# Substitutions in a minibinder against a plasmid stabilization protein

The target is a plasmid stabilization protein from Halomonadaceae.

Target sequence: MKVTIEETADASLETCENFLLDKLGLPLDRVEAISLNLIATTVERLSTQPHTYPVCRLALELGIGHYRELLIDGYRIVYRLWPEQEQVSVYLFAHQRQDFKQLLFEYQLMY

Starting binder sequence: GLEGLTAAELIARLRSLIEADSGASPAEKQANLKEALRTSRVLARKVLNAPESEVEAVKREIGAGPSPMAPVFVALFSREYKKAKRRQAARQ

This is the structural model for those sequences.
Amino acid sequence: MKVTIEETADASLETCENFLLDKLGLPLDRVEAISLNLIATTVERLSTQPHTYPVCRLALELGIGHYRELLIDGYRIVYRLWPEQEQVSVYLFAHQRQDFKQLLFEYQLMY
Amino acid sequence: GLEGLTAAELIARLRSLIEADSGASPAEKQANLKEALRTSRVLARKVLNAPESEVEAVKREIGAGPSPMAPVFVALFSREYKKAKRRQAARQ
Repeated sequence: MKVTIEETADASLETCENFLLDKLGLPLDRVEAISLNLIATTVERLSTQPHTYPVCRLALELGIGHYRELLIDGYRIVYRLWPEQEQVSVYLFAHQRQDFKQLLFEYQLMY
Repeated sequence: GLEGLTAAELIARLRSLIEADSGASPAEKQANLKEALRTSRVLARKVLNAPESEVEAVKREIGAGPSPMAPVFVALFSREYKKAKRRQAARQ
């Protein structure tokens, strides 16, 4: 299955990286290691086993049933399956402390 | 450094890192991911103005073979390429 990291996911990951740098004060090499691990784990798991992770419960509570979620080390990764295109689209990297509903609005994913 | 390598040499470097993963310790895997990121940034700059068909061929070559790390490195390269394209567009 082809995994695509969409523009919204790239943008949200950059926000996570900036939070780690600016708010938590982590050194750059540590922040890069965290983001590389998130990318690597996400792509590896979703390219091989895209159907094994649950429907995103928080999105479902908002009436949106086509998002799935993967949890890695305190991060929620939101993705959608496109079976006709044999593709997985990753839309969001979010720290679990972030307001998930606000992130869906901000990145225009409330559909 | 990496800046002096051709696109073909940079692709070969990424392929070498993919093949090294299966026997690597956790620390070695992390170092290899960091090196893959460095290499992908240079490669993205080298192909920035290439035809789209050449960029797709680069992705296919990086992604060849059965390793679970191949799609990871394709994703790293693709992300660096998109970032480089955004920077180029912003300067224009």

Every structure and every verdict on binding here comes from computation, not measurement.

## Round 1: R79Q

If R79Q were made, would predicted binding to the target suffer?

Result: Yes, it would suffer badly, so the starting design is kept.

On the binder's fourth helix, Arg79 forms salt bridges with target Asp10 and Glu17 and lies against target Asp10, Leu13 and Ile39. Glutamine manages only a hydrogen bond to the backbone of target Asp10. This site probably needs both of arginine's features: a positive tip for the acids and a long stem for the nonpolar residues.

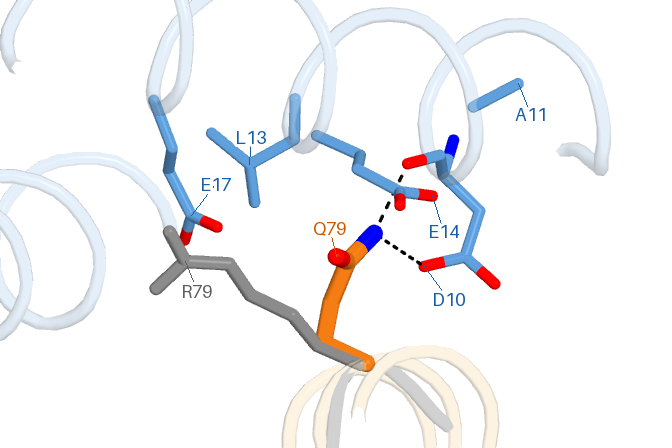
R79Q near target Asp10, Leu13 and Glu17, with the old binder laid onto the new pose, the old side chain gray, the new one orange and target residues blue. Dashes in these pictures mark polar contacts in a single prediction; some don't hold up in repeat predictions, and the text doesn't count them.

## Round 2: L76M

Is complex formation with the target favoured or disfavoured by L76M?

Result: Disfavoured, according to the prediction. The starting design remains the best design so far.

Binder Leu76, also on the fourth helix, rests against target Leu36 and Ile39. Methionine keeps only the Leu36 contact, and the binder shifts on the target. A flexible, unbranched chain may seat the helix less firmly on this nonpolar patch than a branched one.

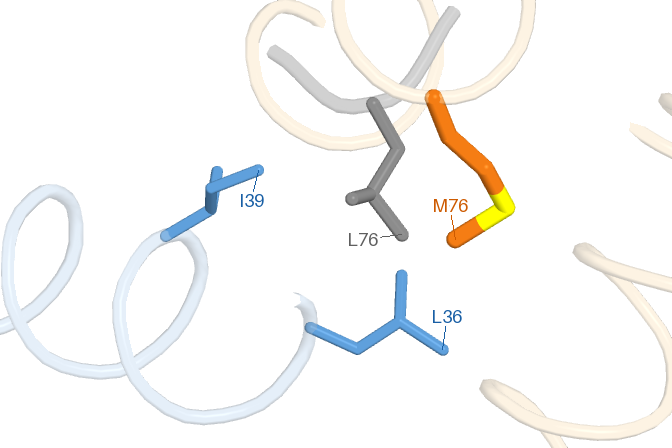
L76M beside target Leu36 and Ile39.

## Round 3: R86M

Is the binder predicted to bind the target better with R86M?

Result: No, about the same, and the substitution is dropped.

Farther along the fourth helix, binder Arg86 pairs with target Glu14, whereas methionine finds no lasting partner. The salt bridge appears dispensable, perhaps because water competes well for charges at the edge of an interface.

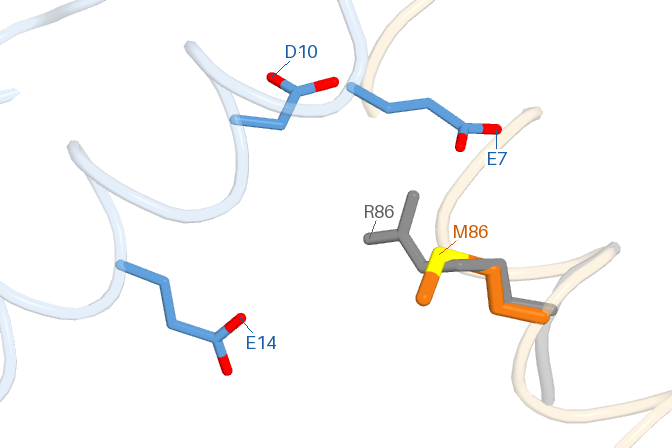
R86M with target Glu7, Asp10 and Glu14.

## Round 4: D21F

Would binding to the target suffer if D21F were made?

Result: No, predicted binding would actually improve. The D21F variant becomes the best design so far.

Asp21, on the binder's first helix, has no consistent contact with the target, and phenylalanine only grazes target Ala40. More happens elsewhere: binder Lys29 gains a salt bridge to target Glu44, binder Leu33 meets target Leu36, and binder Met69 meets target Ala40. The benefit may be indirect, with the removal of a negative charge near an acidic target letting neighbouring side chains settle in.

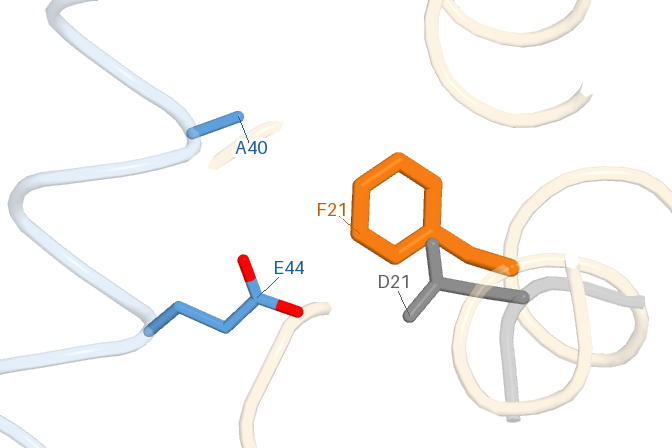
D21F near target Ala40 and Glu44, with the old binder superimposed on the new pose.

## Round 5: A89E

Does A89E favour or disfavour formation of the complex?

Result: Neither; predicted formation is essentially unaffected, and alanine stays.

Binder position 89 lies near the end of the fourth helix, where neither alanine nor glutamate engages the target. The added charge is probably too far away to matter.

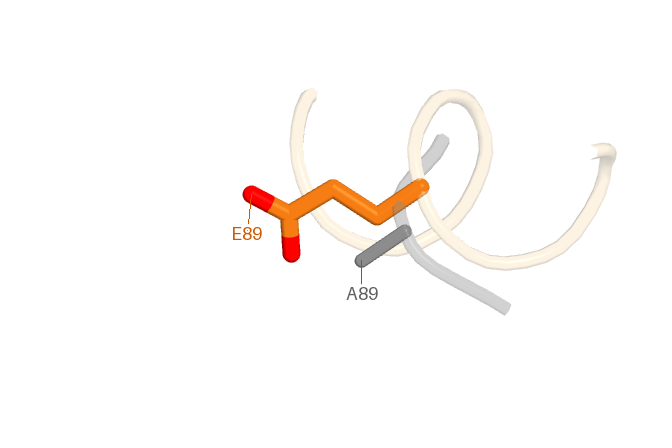
A89E, with no target residue close enough to draw.

## Round 6: K83T

Does the binder bind the target better with K83T?

Result: No, it is predicted to bind far worse. Lysine is retained.

Lys83, on the binder's fourth helix, forms a salt bridge with target Glu17. The short, neutral threonine loses touch with the target, and the bridge from binder Arg79 to target Asp10 also disappears. Lys83 may therefore help hold this stretch of helix against the target's acidic patch, supporting the arginine one turn away.

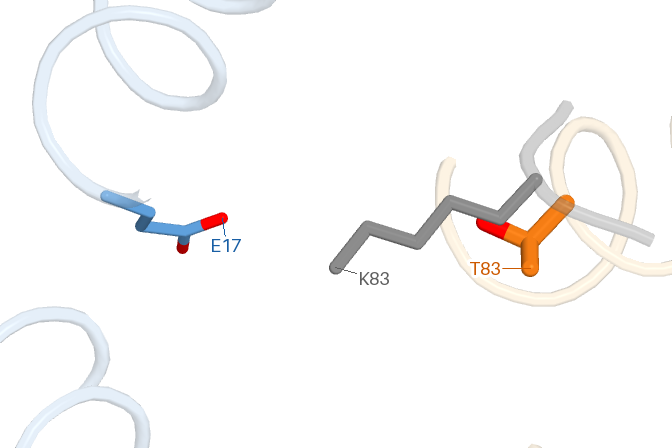
K83T next to target Glu17.

## Round 7: P71V

If P71V were made, would modelled binding suffer?

Result: No, it would improve. The best design so far now carries D21F/P71V.

Early in the fourth helix, binder Pro71 just brushes target Val3. Valine sits against target Val43 instead. Binder Phe21 gains contact with target Glu44 and binder Pro68 with target Ser47, while binder Met69 leaves target Val43. A compact nonpolar side chain plausibly suits this spot, and replacing proline may also relax the local backbone.

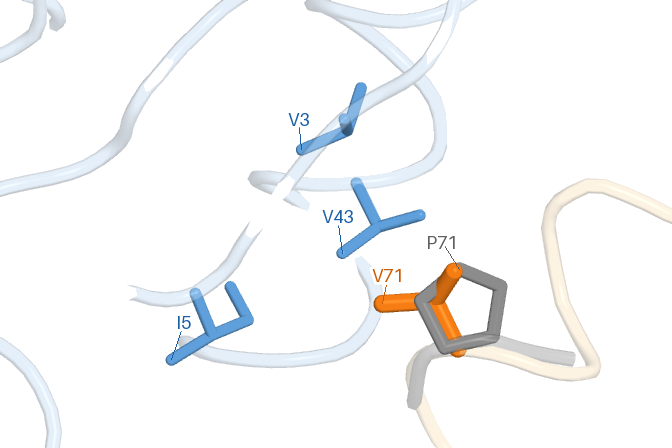
P71V among target Val3, Ile5 and Val43.

## Round 8: A24L

Is complex formation favoured or disfavoured by A24L?

Result: Neither; the prediction hardly moves, and the substitution is left behind.

Binder Ala24 sits in a loop and makes no sustained contact with the target, nor does leucine. Extra hydrophobic surface presumably offers little when there is nothing to bury it against.

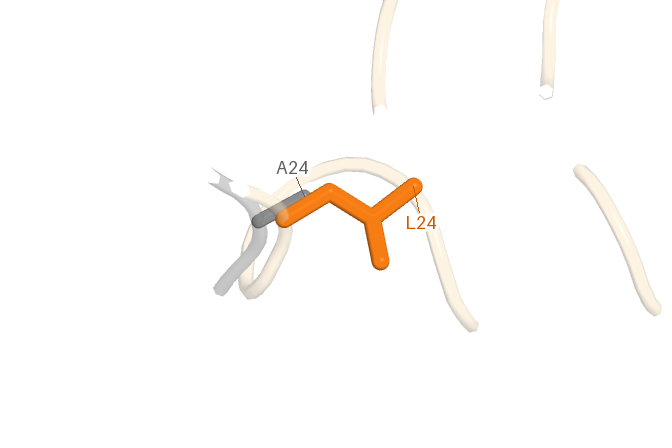
A24L, with no target residue within drawing range.

## Round 9: V72F

Is the binder expected to hold the target better with V72F?

Result: No, far worse. The best design so far is still D21F/P71V.

Val72, on the binder's fourth helix, nestles among target Ile39, Ala40 and Val43. Phenylalanine touches these and target Leu36 too, but binder Phe21 loses its contact with target Glu44. The ring is probably too bulky for a space that valine already fills, and may wedge the helices apart. Touching more residues need not mean fitting better.

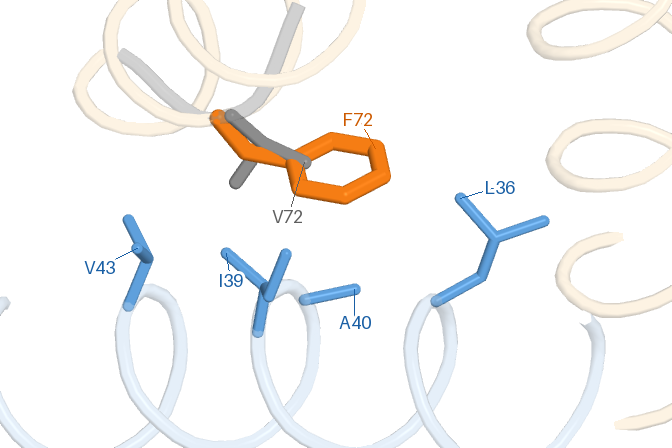
V72F against target Leu36, Ile39, Ala40 and Val43.

## Round 10: R91A

Would binding to the target suffer with R91A?

Result: No, predicted binding would hold steady. The substitution is not adopted.

Binder Arg91 lies at the tip of the fourth helix, and neither it nor alanine has a regular partner on the target. Positive charge seems to count only at particular positions along this helix.

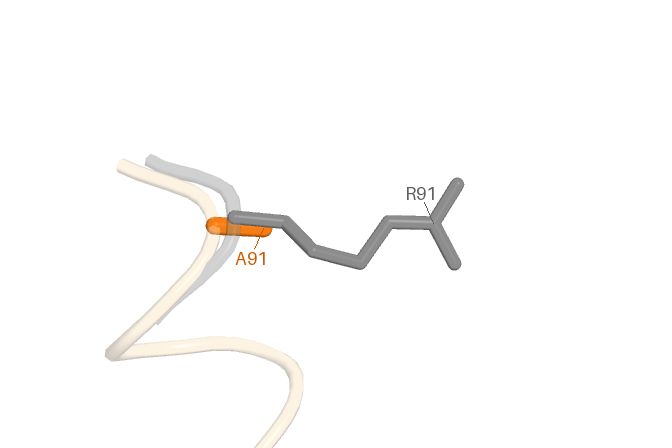
R91A, with no target residue near enough to appear.

## Round 11: L37A

Does L37A favour or disfavour complex formation with the target?

Result: Neither; computed formation is about the same, so leucine stays.

Leu37, on the binder's second helix, leans on target Glu32 and Leu36. Alanine keeps only the Leu36 contact. Meanwhile, binder Met69 regains target Val43 and binder Pro68 parts from target Ser47. Leucine's extra reach apparently adds little, or these small adjustments offset its loss.

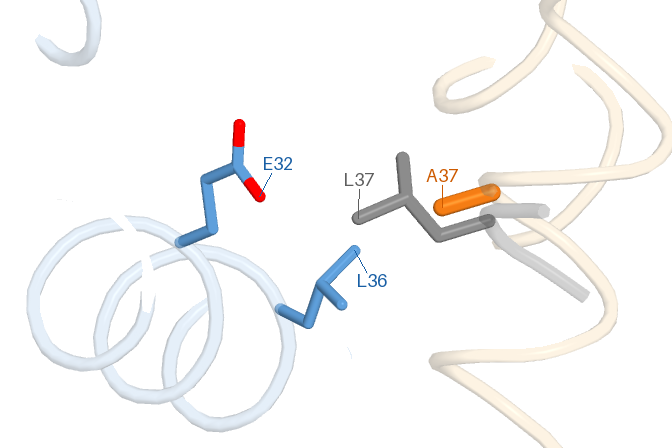
L37A beside target Glu32 and Leu36.

## Round 12: L37N

Does the binder bind the target better with L37N?

Result: No, predicted binding is about the same, and the best design so far is unchanged.

Like alanine, asparagine at this second-helix position touches target Leu36 but not Glu32. Binder Met69 also loses contact with target Ala40. That a polar residue is tolerated suggests the position does not depend on hydrophobic burial.

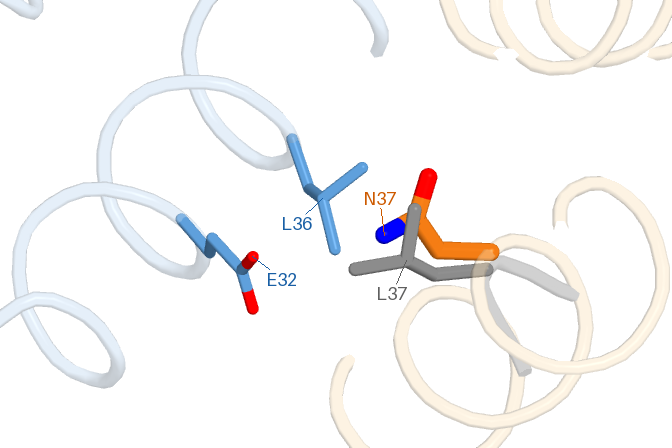
L37N near target Glu32 and Leu36.

## Round 13: V71L

If V71L were made, would predicted binding suffer?

Result: Yes, severely. Valine keeps its place.

Val71, on the binder's fourth helix, contacts target Val43. Leucine reaches both target Val43 and Val3, yet binder Met69 comes away from target Ala40. Since valine outperforms both proline and leucine, the fit seems narrow, and the longer side chain may push this end of the helix out of position.

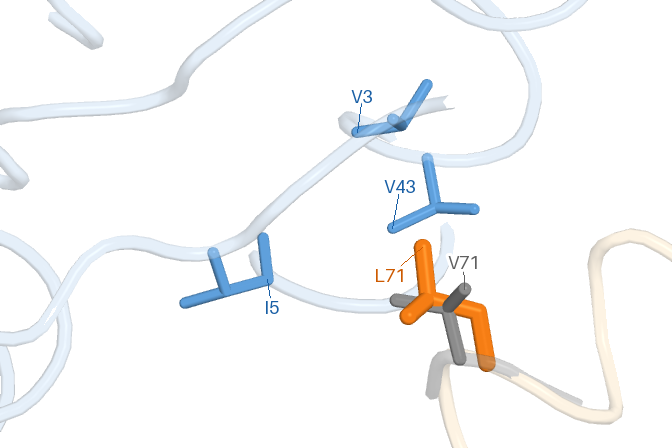
V71L with target Val3, Ile5 and Val43.

## Round 14: P68K

Is formation of the complex favoured or disfavoured by P68K?

Result: Neither, in the prediction, and proline is kept.

Binder Pro68, in the loop before the fourth helix, rests on target Ser47. Lysine does the same, and binder Met69 picks up target Val43. The new charge forms no salt bridge, which may be why it brings no advantage.

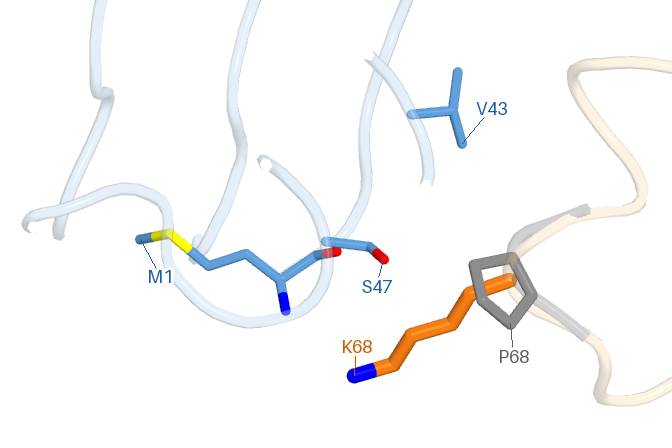
P68K near target Met1, Val43 and Ser47.

## Round 15: L76I

Is the binder predicted to bind the target better with L76I?

Result: Yes, better. L76I joins D21F/P71V in the best design so far.

At this stage binder Leu76, on the fourth helix, lies against target Leu36 alone, and so does isoleucine. Binder Met69 gains target Val43 while binder Pro68 loses target Serine 47's support, but these contacts do not clearly explain the gain. Taken with methionine's poorer showing in the starting design, it suggests that shape matters here, with isoleucine's branching possibly the snuggest fit.

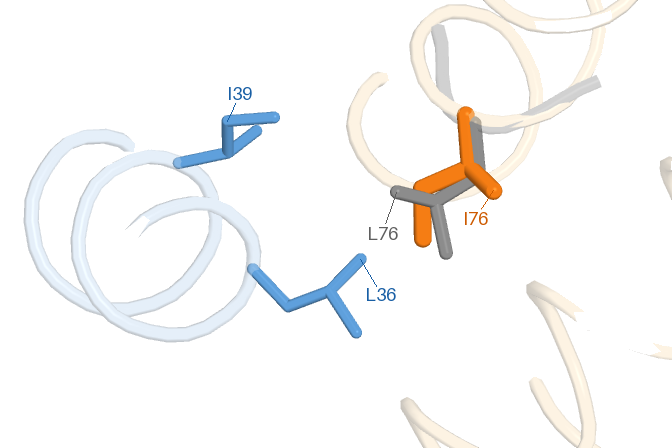
L76I beside target Leu36 and Ile39.

## Round 16: V42A

If V42A were made, would binding to the target suffer?

Result: No, it is expected to hold steady. The substitution is not carried forward.

Binder Val42 belongs to the second helix but has no persistent contact with the target, and neither does alanine. Trimming it presumably leaves the binding face intact.

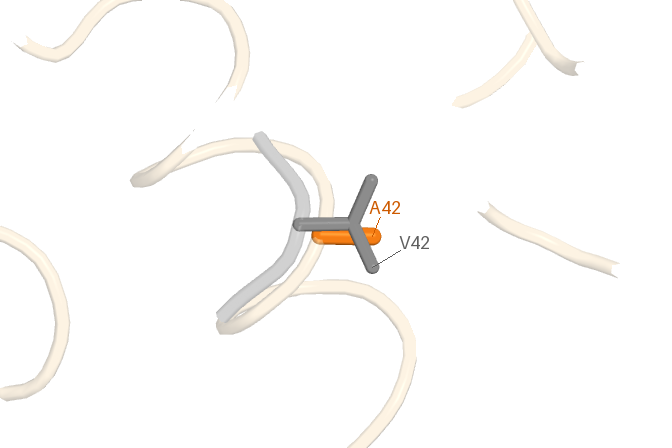
V42A, with no target residue close enough to show.

## Round 17: K34E

Is complex formation with the target favoured or disfavoured by K34E?

Result: Neither; modelled formation is much the same, and lysine stays.

Lys34, on the binder's second helix, only skims target Leu36, and glutamate skims target Ala33 and Leu36. Neither forms a salt bridge with the target, which probably explains why reversing the charge matters so little.

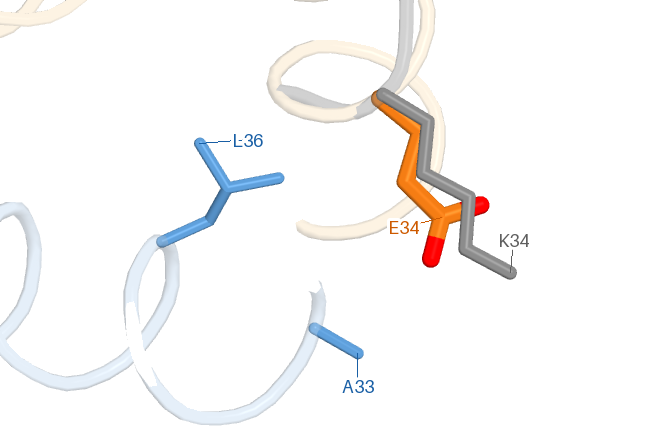
K34E near target Ala33 and Leu36.

## Round 18: L37I

Does the binder bind the target better with L37I?

Result: No, predicted binding is far worse, and leucine is retained.

On the second helix, isoleucine keeps leucine's contact with target Leu36 and loses that with Glu32. Alanine and asparagine do the same without penalty, so the cause probably lies elsewhere. Binder Leu33 leaves target Ala40, binder Arg79 no longer lies against target Asp10, and binder Lys83 gains a salt bridge to target Glu32. Isoleucine branches right next to the backbone, which may disturb how both helices sit on the target. The same swap can thus help at one position and hurt at another.

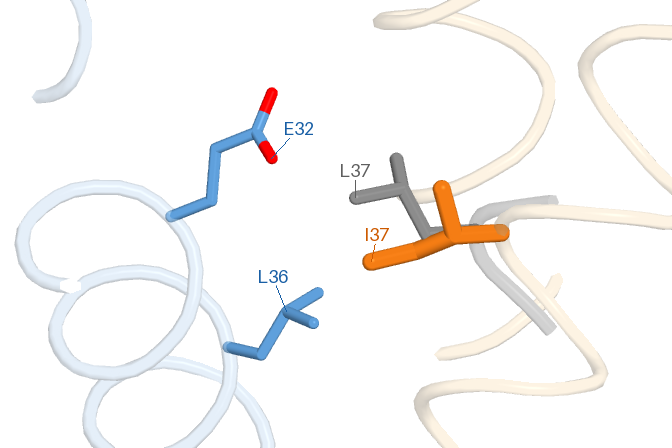
L37I next to target Glu32 and Leu36.

## The overall best design: D21F/P71V/L76I

The highest-ranked variant carries D21F/P71V/L76I. It is predicted to bind far better than the starting design, and its interface is modelled with confidence.

Final binder sequence: GLEGLTAAELIARLRSLIEAFSGASPAEKQANLKEALRTSRVLARKVLNAPESEVEAVKREIGAGPSPMAVVFVAIFSREYKKAKRRQAARQ

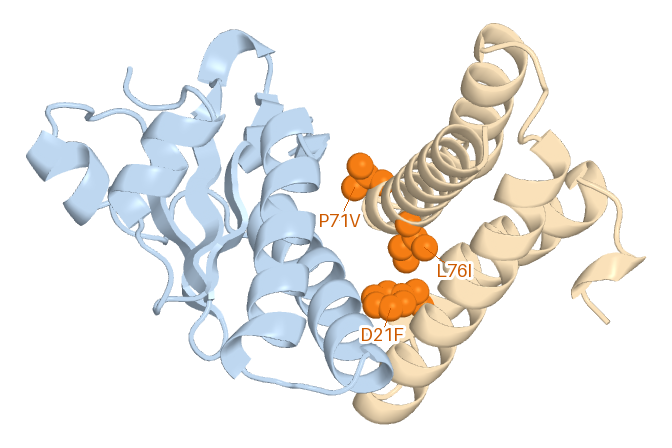
The whole final complex, with the target pale blue, the binder pale orange and the side chains that differ from the start as orange spheres.

## What this target wants from a binder

The predictions favour compact nonpolar side chains against target Leu36, Ile39, Ala40 and Val43. Binder Val71, Val72 and Ile76 cover this strip, joined by Leu33, Leu37 and Met69. Valine does best among the residues tried at binder positions 71 and 72, and isoleucine at 76. Phenylalanine is preferred to aspartate at binder position 21, perhaps indirectly, as it is not among the main final contacts.

They also favour long, positive side chains facing target Asp10 and Glu17. Binder Arg79 and Lys83 are both costly to replace, although Lys83 shows no steady salt bridge in the final model. Further bridges join binder Lys29, Arg41, Lys82 and Arg86 to target Glu44, Glu32, Asp10 and Glu14, respectively. Of these, only Arg86 is tested, and it appears dispensable.

In the binder, the predictions argue against extra bulk at 71 or 72, methionine at 76, shorter neutral residues at 79 or 83, and isoleucine at the otherwise tolerant position 37. Substitutions at 24, 34, 42, 68, 89 and 91 change little, so what the predictions reward most is a close fit along the nonpolar strip, with positive charge held beside the acidic patch.